Engineer: An isoleucine in a loop, with the binder's framework gathered around it, marks this site on a DUF3846 domain-containing protein from Priestia aryabhattai.

The target is: MLKVIIVEPNEMPYVREIGDGLYCMRKIVGGYIECVNLGIGLTLVCNEEGKLNGLPPNRIVGGDVIAGTFFLTKREANTGDFVDLSELEIEMLMNDFCEFVIGR

The starting nanobody is: QVQLVESGGGLVQPGGSLRLSCAASGFTLSDYQNYWVRQAPGKGPEWLSHMSPDGKSTKYTDSVKGRFTISRDNAKNTLYLQMNSLKPDDTAVYYCVARGSIPGYLFYWGQGTQVTVSS

Folding the sequences together gives this model.
Amino acid sequence: MLKVIIVEPNEMPYVREIGDGLYCMRKIVGGYIECVNLGIGLTLVCNEEGKLNGLPPNRIVGGDVIAGTFFLTKREANTGDFVDLSELEIEMLMNDFCEFVIGR
Amino acid sequence: QVQLVESGGGLVQPGGSLRLSCAASGFTLSDYQNYWVRQAPGKGPEWLSHMSPDGKSTKYTDSVKGRFTISRDNAKNTLYLQMNSLKPDDTAVYYCVARGSIPGYLFYWGQGTQVTVSS
Repeated sequence: MLKVIIVEPNEMPYVREIGDGLYCMRKIVGGYIECVNLGIGLTLVCNEEGKLNGLPPNRIVGGDVIAGTFFLTKREANTGDFVDLSELEIEMLMNDFCEFVIGR
Repeated sequence: QVQLVESGGGLVQPGGSLRLSCAASGFTLSDYQNYWVRQAPGKGPEWLSHMSPDGKSTKYTDSVKGRFTISRDNAKNTLYLQMNSLKPDDTAVYYCVARGSIPGYLFYWGQGTQVTVSS
């Protein structure tokens, strides 16, 4: 199980434990995954073709629109393995994504 | 030109102390969230400490709580990490991070400073 932050379009982010396999990740984002580096291990996982597949716009990150549900996680530097977020990392990421709601 | 420069790393014995400095230029640290992060071989990156822009909120991860203290001198535009009771497990490269809260999601970090704790 992997502790992550789920970010759905037009919703506040929330913490969940998810299965640690690619199947669970693909089900969450609705397709093949793309990893976006948020700095020093912090990682956004989204649908690789979300805009092409017409998924709803969700948040703006680094000047780019992320489409569809995505989740926030951490990757180990040497192996690239997904690992749990700490409480400090959760607080930081929750604050970062509570105010980037697209739409009106 | 935006720059963060970490310094103060080195070799220290277990139980010792070290003070890291992070000098910022080209921007004001107190306009940003400030963090210390470390990267050790065989471990994922570890975000250790946070200071809010106004300096009134500080937070620590459990592994350093009570041993490490984040502080900032706004007049010098410099962030500090006081590290006490150092253990071999604290061996890592330490990075200073300034992160914006505005759209655009900007991160600034330096080259890092090596801390080695060994007999």

Analyst: The structures here are computed, so every effect on binding is a prediction, not a measurement. Numbering is sequential along each chain, with no antibody scheme. That isoleucine is target I40, surrounded by binder V37, P45, W47, Y95 and W109. Nearby, binder K59 and R99 form salt bridges with the helical target residues E91 and D96. Each mutant is made from and compared with the reference, the best design so far.

Engineer: Suppose G104T and Y105P were present in CDR3. Would this be a poorer binder?

Analyst: Yes, it is predicted to be poorer. Binder Y105 lies against target L38, V61 and D96, while G104 grazes target G62 and G63. Proline removes the aromatic ring and restricts the backbone, which may matter, but the mutant has no reliable pose to inspect.

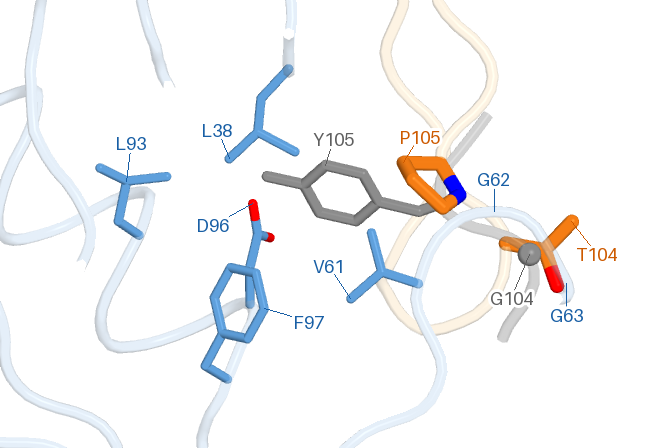
Y105P and G104T near target L38, V61 and D96, with old side chains gray, new ones orange and target residues blue. Only one of the repeated predictions is pictured each time, with dashes for its possible hydrogen bonds; only those that persist from model to model count as bonds in the text.

Engineer: Do Y35F in CDR1 and S101W and I102F in CDR3 strengthen the hold?

Analyst: No, predicted binding weakens. Binder Y35 rests on target M92, and the other two positions have no lasting contact. The mutant cannot be placed confidently, leaving the cause open.

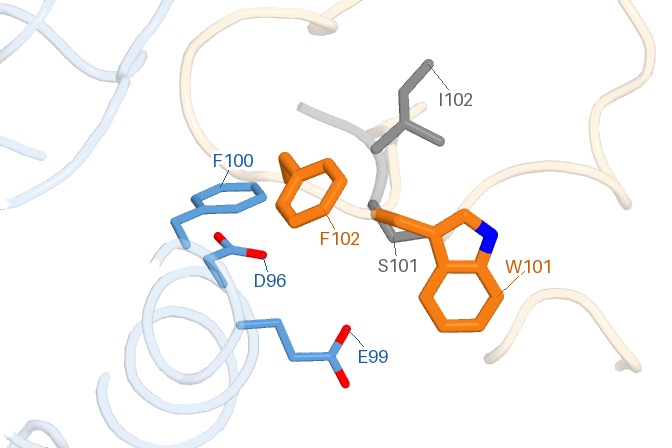
I102F and S101W, laid onto the earlier pose, near target D96, E99 and F100.

Engineer: If P103S and F107Y in CDR3 were the only differences, would binding stay the same?

Analyst: No, it is expected to increase, and this becomes the reference. Where proline made no steady contact, binder S103 meets target I60 and forms backbone hydrogen bonds with G62 and G63. Binder Y107 keeps the ring packing against target L38 and G39 and adds a hydrogen bond to the L38 backbone. Either substitution could be responsible.

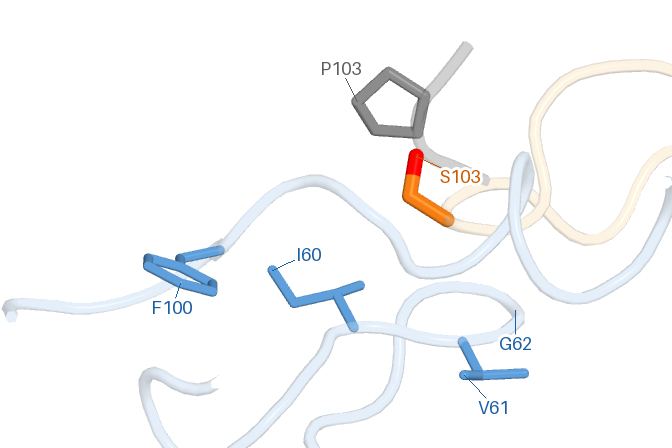
P103S beside target I60, V61, G62 and F100.

Engineer: In which direction do Y35R, S101Y and Y105L push binding?

Analyst: Upward, by prediction, so all three carry forward. The pose shifts. Binder R35 still rests on target M92 and adds a salt bridge to D96, which tyrosine cannot make. Binder Y101 reaches target E99 and the D96 backbone. Binder L105 gives up target N37 and L38 to sit on D96 and F97, its backbone bonding to I60 and G62. The credit is not separable.

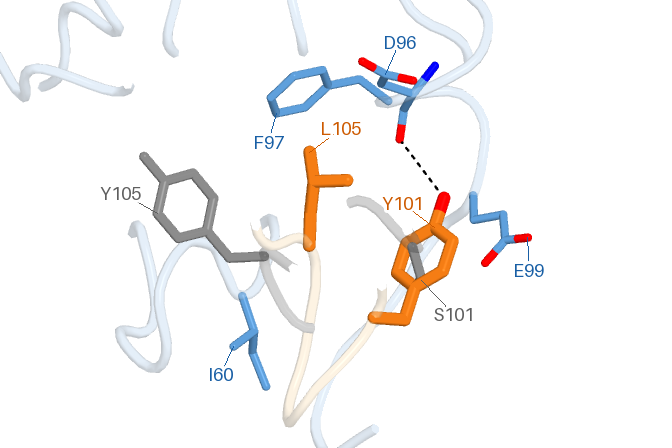
Y105L and S101Y near target I60, D96, F97 and E99, with the old binder laid onto the new pose.

Engineer: What is your verdict on K59I in CDR2 with S103D and Y107L: help, hindrance or neither?

Analyst: A large predicted hindrance. No dependable pose emerges, but isoleucine cannot keep the salt bridge to target E91, nor leucine the tyrosine's hydrogen bond to target D96. Aspartate may also suit this acidic site poorly.

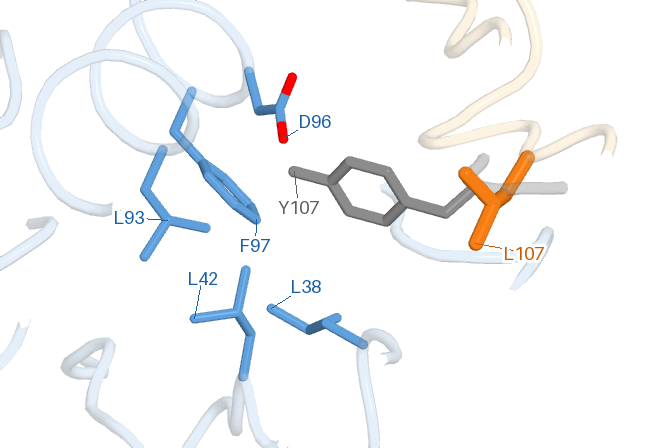
Y107L among target L38, L42, L93, D96 and F97.

Engineer: What do Q33N in CDR1 and Y107E do to the strength of the complex?

Analyst: Nothing notable in the prediction, so the reference stays. Binder N33 loses the hydrogen bond to target N95, and E107 leaves target L38, L42 and D96. The pose shifts, bringing binder V37 and W47 against target I40, which may compensate.

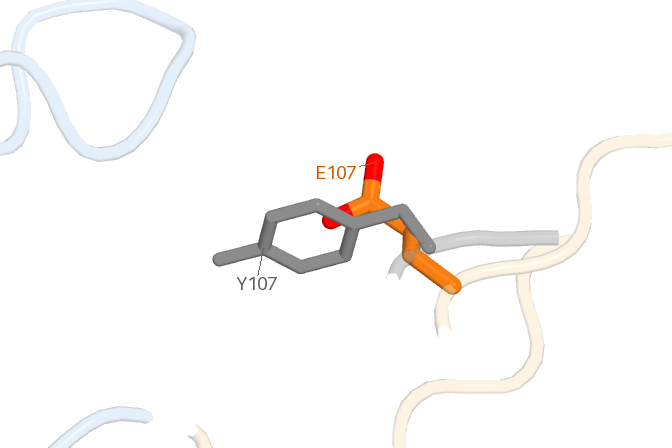
Y107E, with the old binder laid onto the new pose and no target residue close enough to draw.

Engineer: Suppose P53R in CDR2 and S103G were present. Would binding be poorer?

Analyst: No, it is predicted to be better, and this is the new reference. Binder position 53 has no steady contact either way, and G103, like the serine, only brushes target I60. Binder D62 even approaches the like-charged target E87. The contacts do not explain the gain.

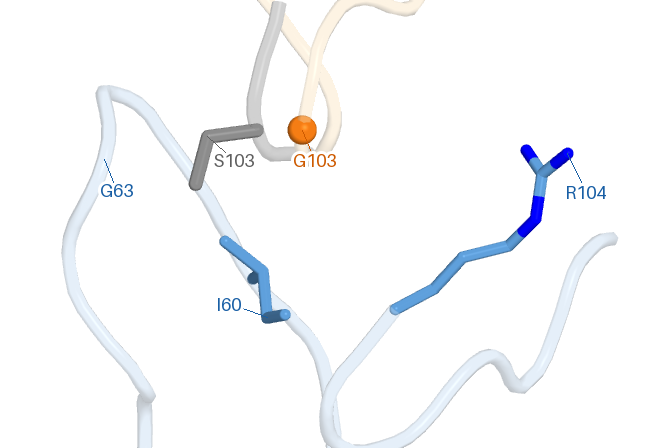
S103G near target I60, G63 and R104.

Engineer: Do Q33N, the CDR2 substitution S52N, and G103S tighten the hold?

Analyst: No, modelled binding gets much weaker. Binder N33 hydrogen-bonds to target D96 instead of N95, binder N52 takes up N95, and binder S103 bonds to the backbone of target I60. However, the pose shifts, and framework K43 and P45 lose their backbone hydrogen bonds to target E76 and K74.

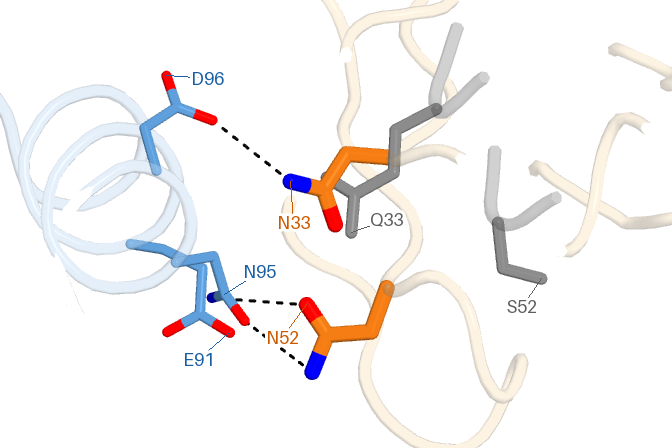
Q33N and S52N near target E91, N95 and D96.

Engineer: With only Q33N and S52N, would binding match the reference?

Analyst: No, it is expected to decrease. Both asparagines hydrogen-bond to the target helix, but the pose shifts and the same framework bonds go. The loss is smaller without G103S, suggesting that glycine suits binder position 103 better in this setting.

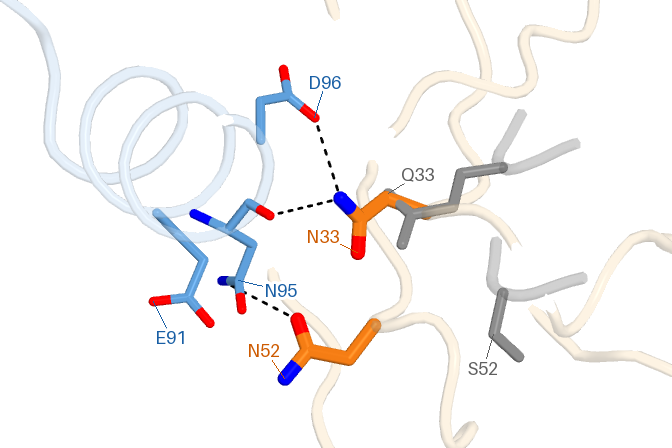
Q33N and S52N beside target E91, N95 and D96.

Engineer: Which way do Y32F in CDR1, G103S and Y107Q push binding?

Analyst: Far downward, as computed. Binder position 32 has no stable contact either way. In a shifted pose, binder S103 gains backbone bonds to target I60, G62 and G63, while Q107 loses the tyrosine's contacts. Extra hydrogen bonds again bring no net benefit.

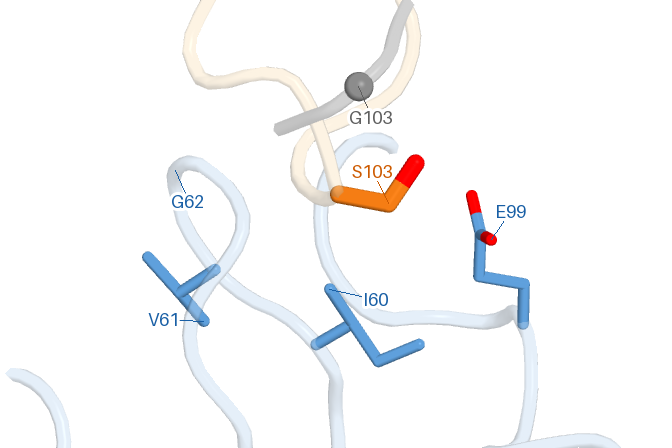
G103S near target I60, V61, G62 and E99, with the old binder laid onto the new pose.

Engineer: Are S52N and Y107Q a help, a hindrance or neither?

Analyst: A predicted hindrance. The pose moves, binder N52 only skims target N95, and Q107 lets go of target L38, L42 and D96. Losing the ring may contribute, although the mutant carrying Y107E tolerates that loss.

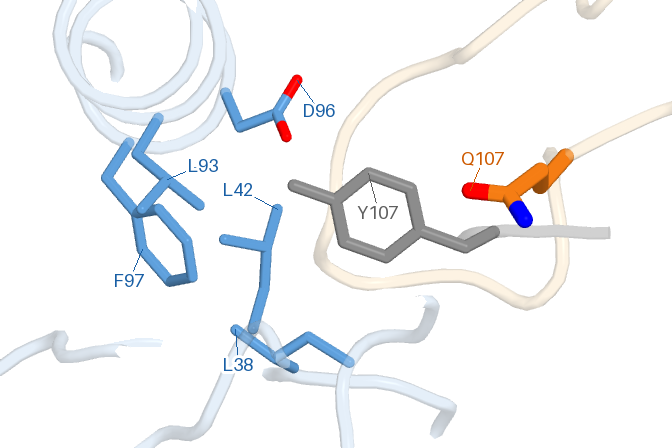
Y107Q near target L38, L42, L93, D96 and F97.

Engineer: What do G104A and L106D in CDR3 do to the complex?

Analyst: They are predicted to weaken it. Both original residues touch the target only lightly, as does the alanine, and the aspartate makes no steady contact. Between them, binder L105 loses its backbone bonds to target I60 and G62, so the cost may lie in loop shape.

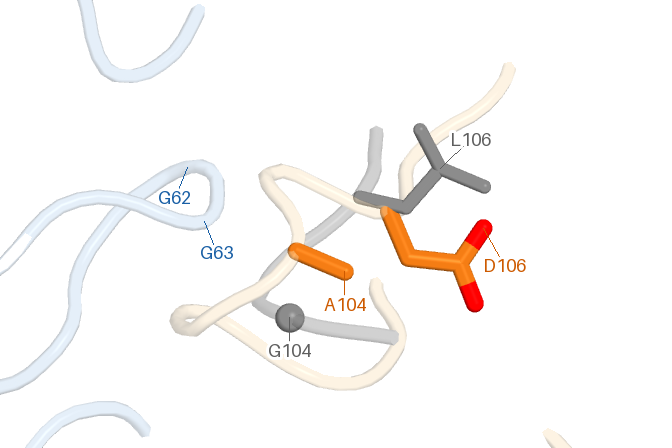
G104A and L106D near target G62 and G63, with the old binder laid onto the new pose.

Engineer: Suppose R35Y and L105G were present. Would the binder be poorer?

Analyst: Yes, far poorer by prediction, with no trustworthy pose. Tyrosine cannot keep the salt bridge to target D96, and glycine has no side chain to lay against target D96 and F97. Either loss could matter.

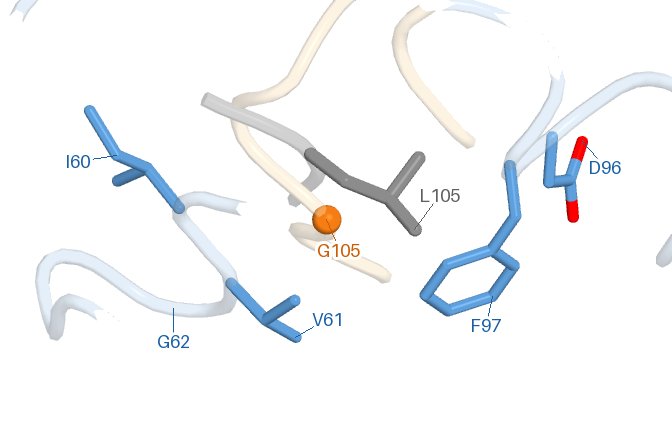
L105G, laid onto the earlier pose, near target I60, G62, D96 and F97.

Engineer: Do R99K and Y101L in CDR3 strengthen binding?

Analyst: No, computed binding weakens. Binder K99 still touches target D96 but lacks arginine's salt bridge there and its hydrogen bond to target N95, so charge alone may not suffice. Binder position 101 goes from grazing target E99 and R104 to resting on G62, and binder L105 loses its backbone bonds.

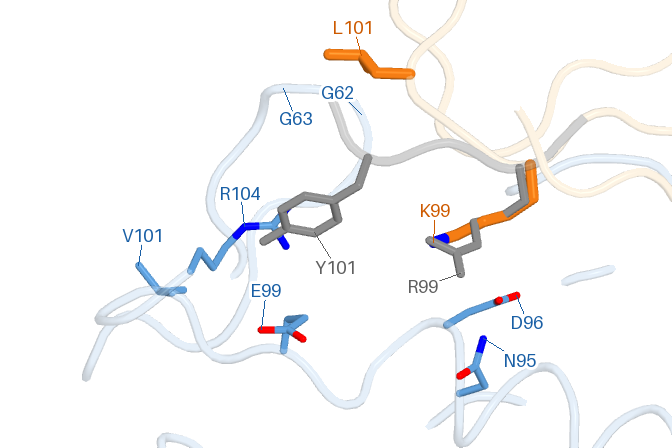
R99K and Y101L near target G62, N95, D96 and E99.

Engineer: If S52N, G103S and G104T were the only differences, would binding hold steady?

Analyst: No, it is expected to fall sharply. Binder N52 makes no lasting contact, T104 brushes target G62 and G63, and S103 bonds to their backbones while touching target I60 and F100. The pose shifts, and binder K43 loses target E76. The glycines may allow a loop shape that larger residues disfavor.

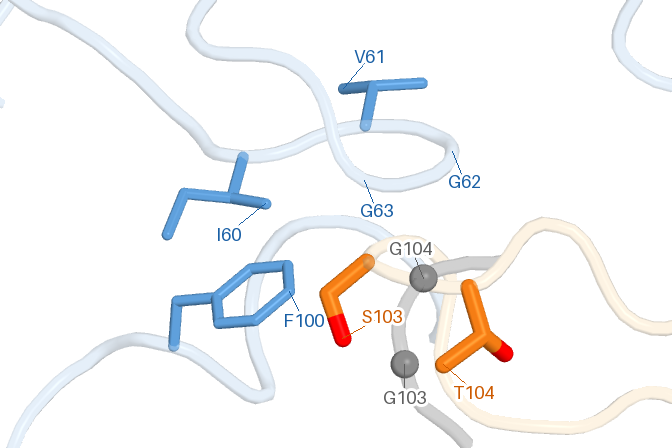
G103S and G104T near target I60, G62, G63 and F100, with the old binder laid onto the new pose.

Engineer: In which direction do L105F and Y107G move binding?

Analyst: Steeply downward in the prediction. In a shifted pose, binder F105 rests on target G62, without leucine's backbone bonds or its packing against target D96 and F97. Binder G107 keeps none of the tyrosine's contacts.

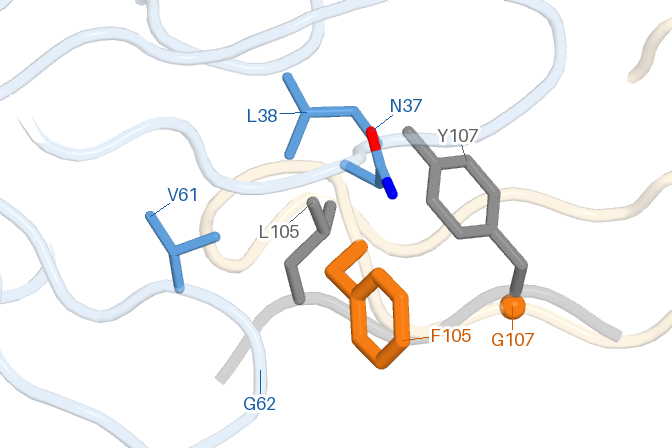
L105F and Y107G near target N37, L38, V61 and G62, with the old binder laid onto the new pose.

Engineer: Would K59H, L105D and L106Y help, hinder or do neither?

Analyst: They are predicted to hinder greatly, and the pose is unresolved. Histidine probably forfeits the salt bridge to target E91, and aspartate would put negative charge where leucine meets target D96 and F97. Binder L106 has only a glancing contact with target G62 to lose.

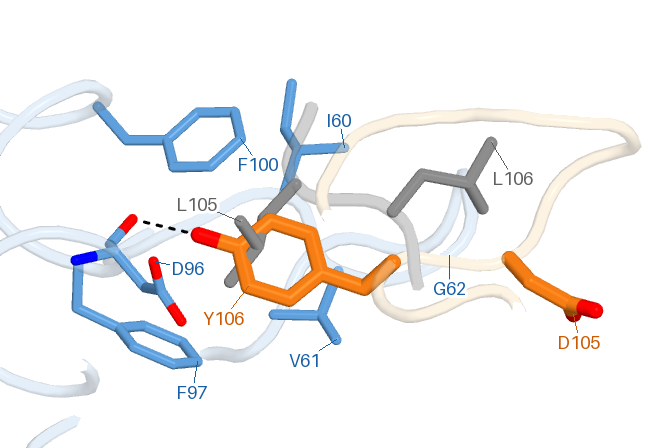
L106Y and L105D near target I60, G62, D96 and F97.

Engineer: What do Y101N and Y107W do to the strength of the complex?

Analyst: They weaken it greatly, as modelled. Binder position 101 remains marginal. Binder W107 lies against target L38, D96 and F97 but loses tyrosine's contact with L42 and hydrogen bond to D96, while binder R99 loses target N95. The larger ring may fit poorly, though its effect is not isolated.

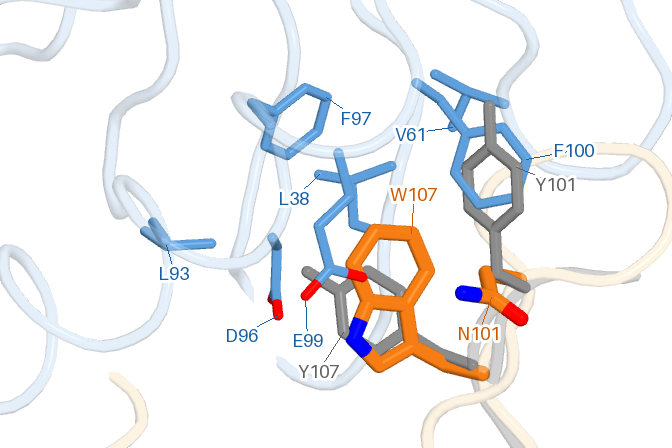
Y107W and Y101N near target L38, D96, F97 and E99.

Engineer: Which design is best overall?

Analyst: The one carrying Y35R, P53R, S101Y, P103G, Y105L and F107Y. It is predicted to bind far better than the start, with moderate confidence in its interface.

Its sequence is: QVQLVESGGGLVQPGGSLRLSCAASGFTLSDYQNRWVRQAPGKGPEWLSHMSRDGKSTKYTDSVKGRFTISRDNAKNTLYLQMNSLKPDDTAVYYCVARGYIGGLLYYWGQGTQVTVSS

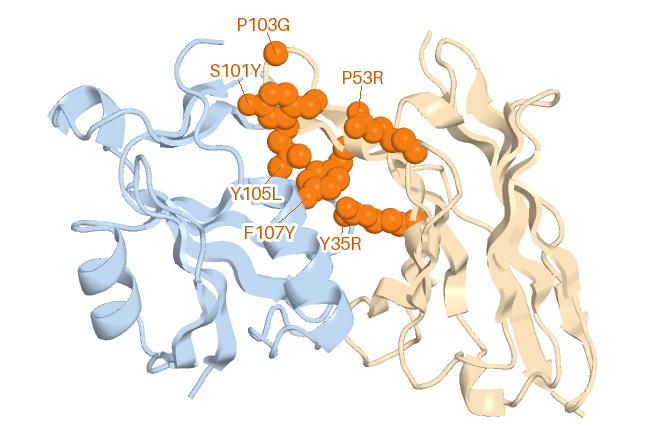
The whole final complex, target pale blue and binder pale orange, with side chains that differ from the start as orange spheres.

Engineer: What does this target want from a binder?

Analyst: The predictions favor a largely hydrophobic framework face, with binder P45, Y95 and W109 around target I40, and binder W47 against target L42, M92 and L93. They favor positive side chains along the acidic helix: binder R35 and R99 at target D96, and binder K59 at target E91. In CDR3, they favor glycines at 103 and 104, leucine at 105 against target F97 with its backbone bonded to I60 and G62, and tyrosine at 107 spanning target L38, L42 and D96, although one mutant does about as well without that tyrosine.

They disfavor mutants with aspartate at binder 103, 105 or 106, other replacements for L105, or S52N, and new hydrogen bonds often fail to pay when the pose shifts. Because the substitutions come in groups, most of these single-position preferences remain inferences.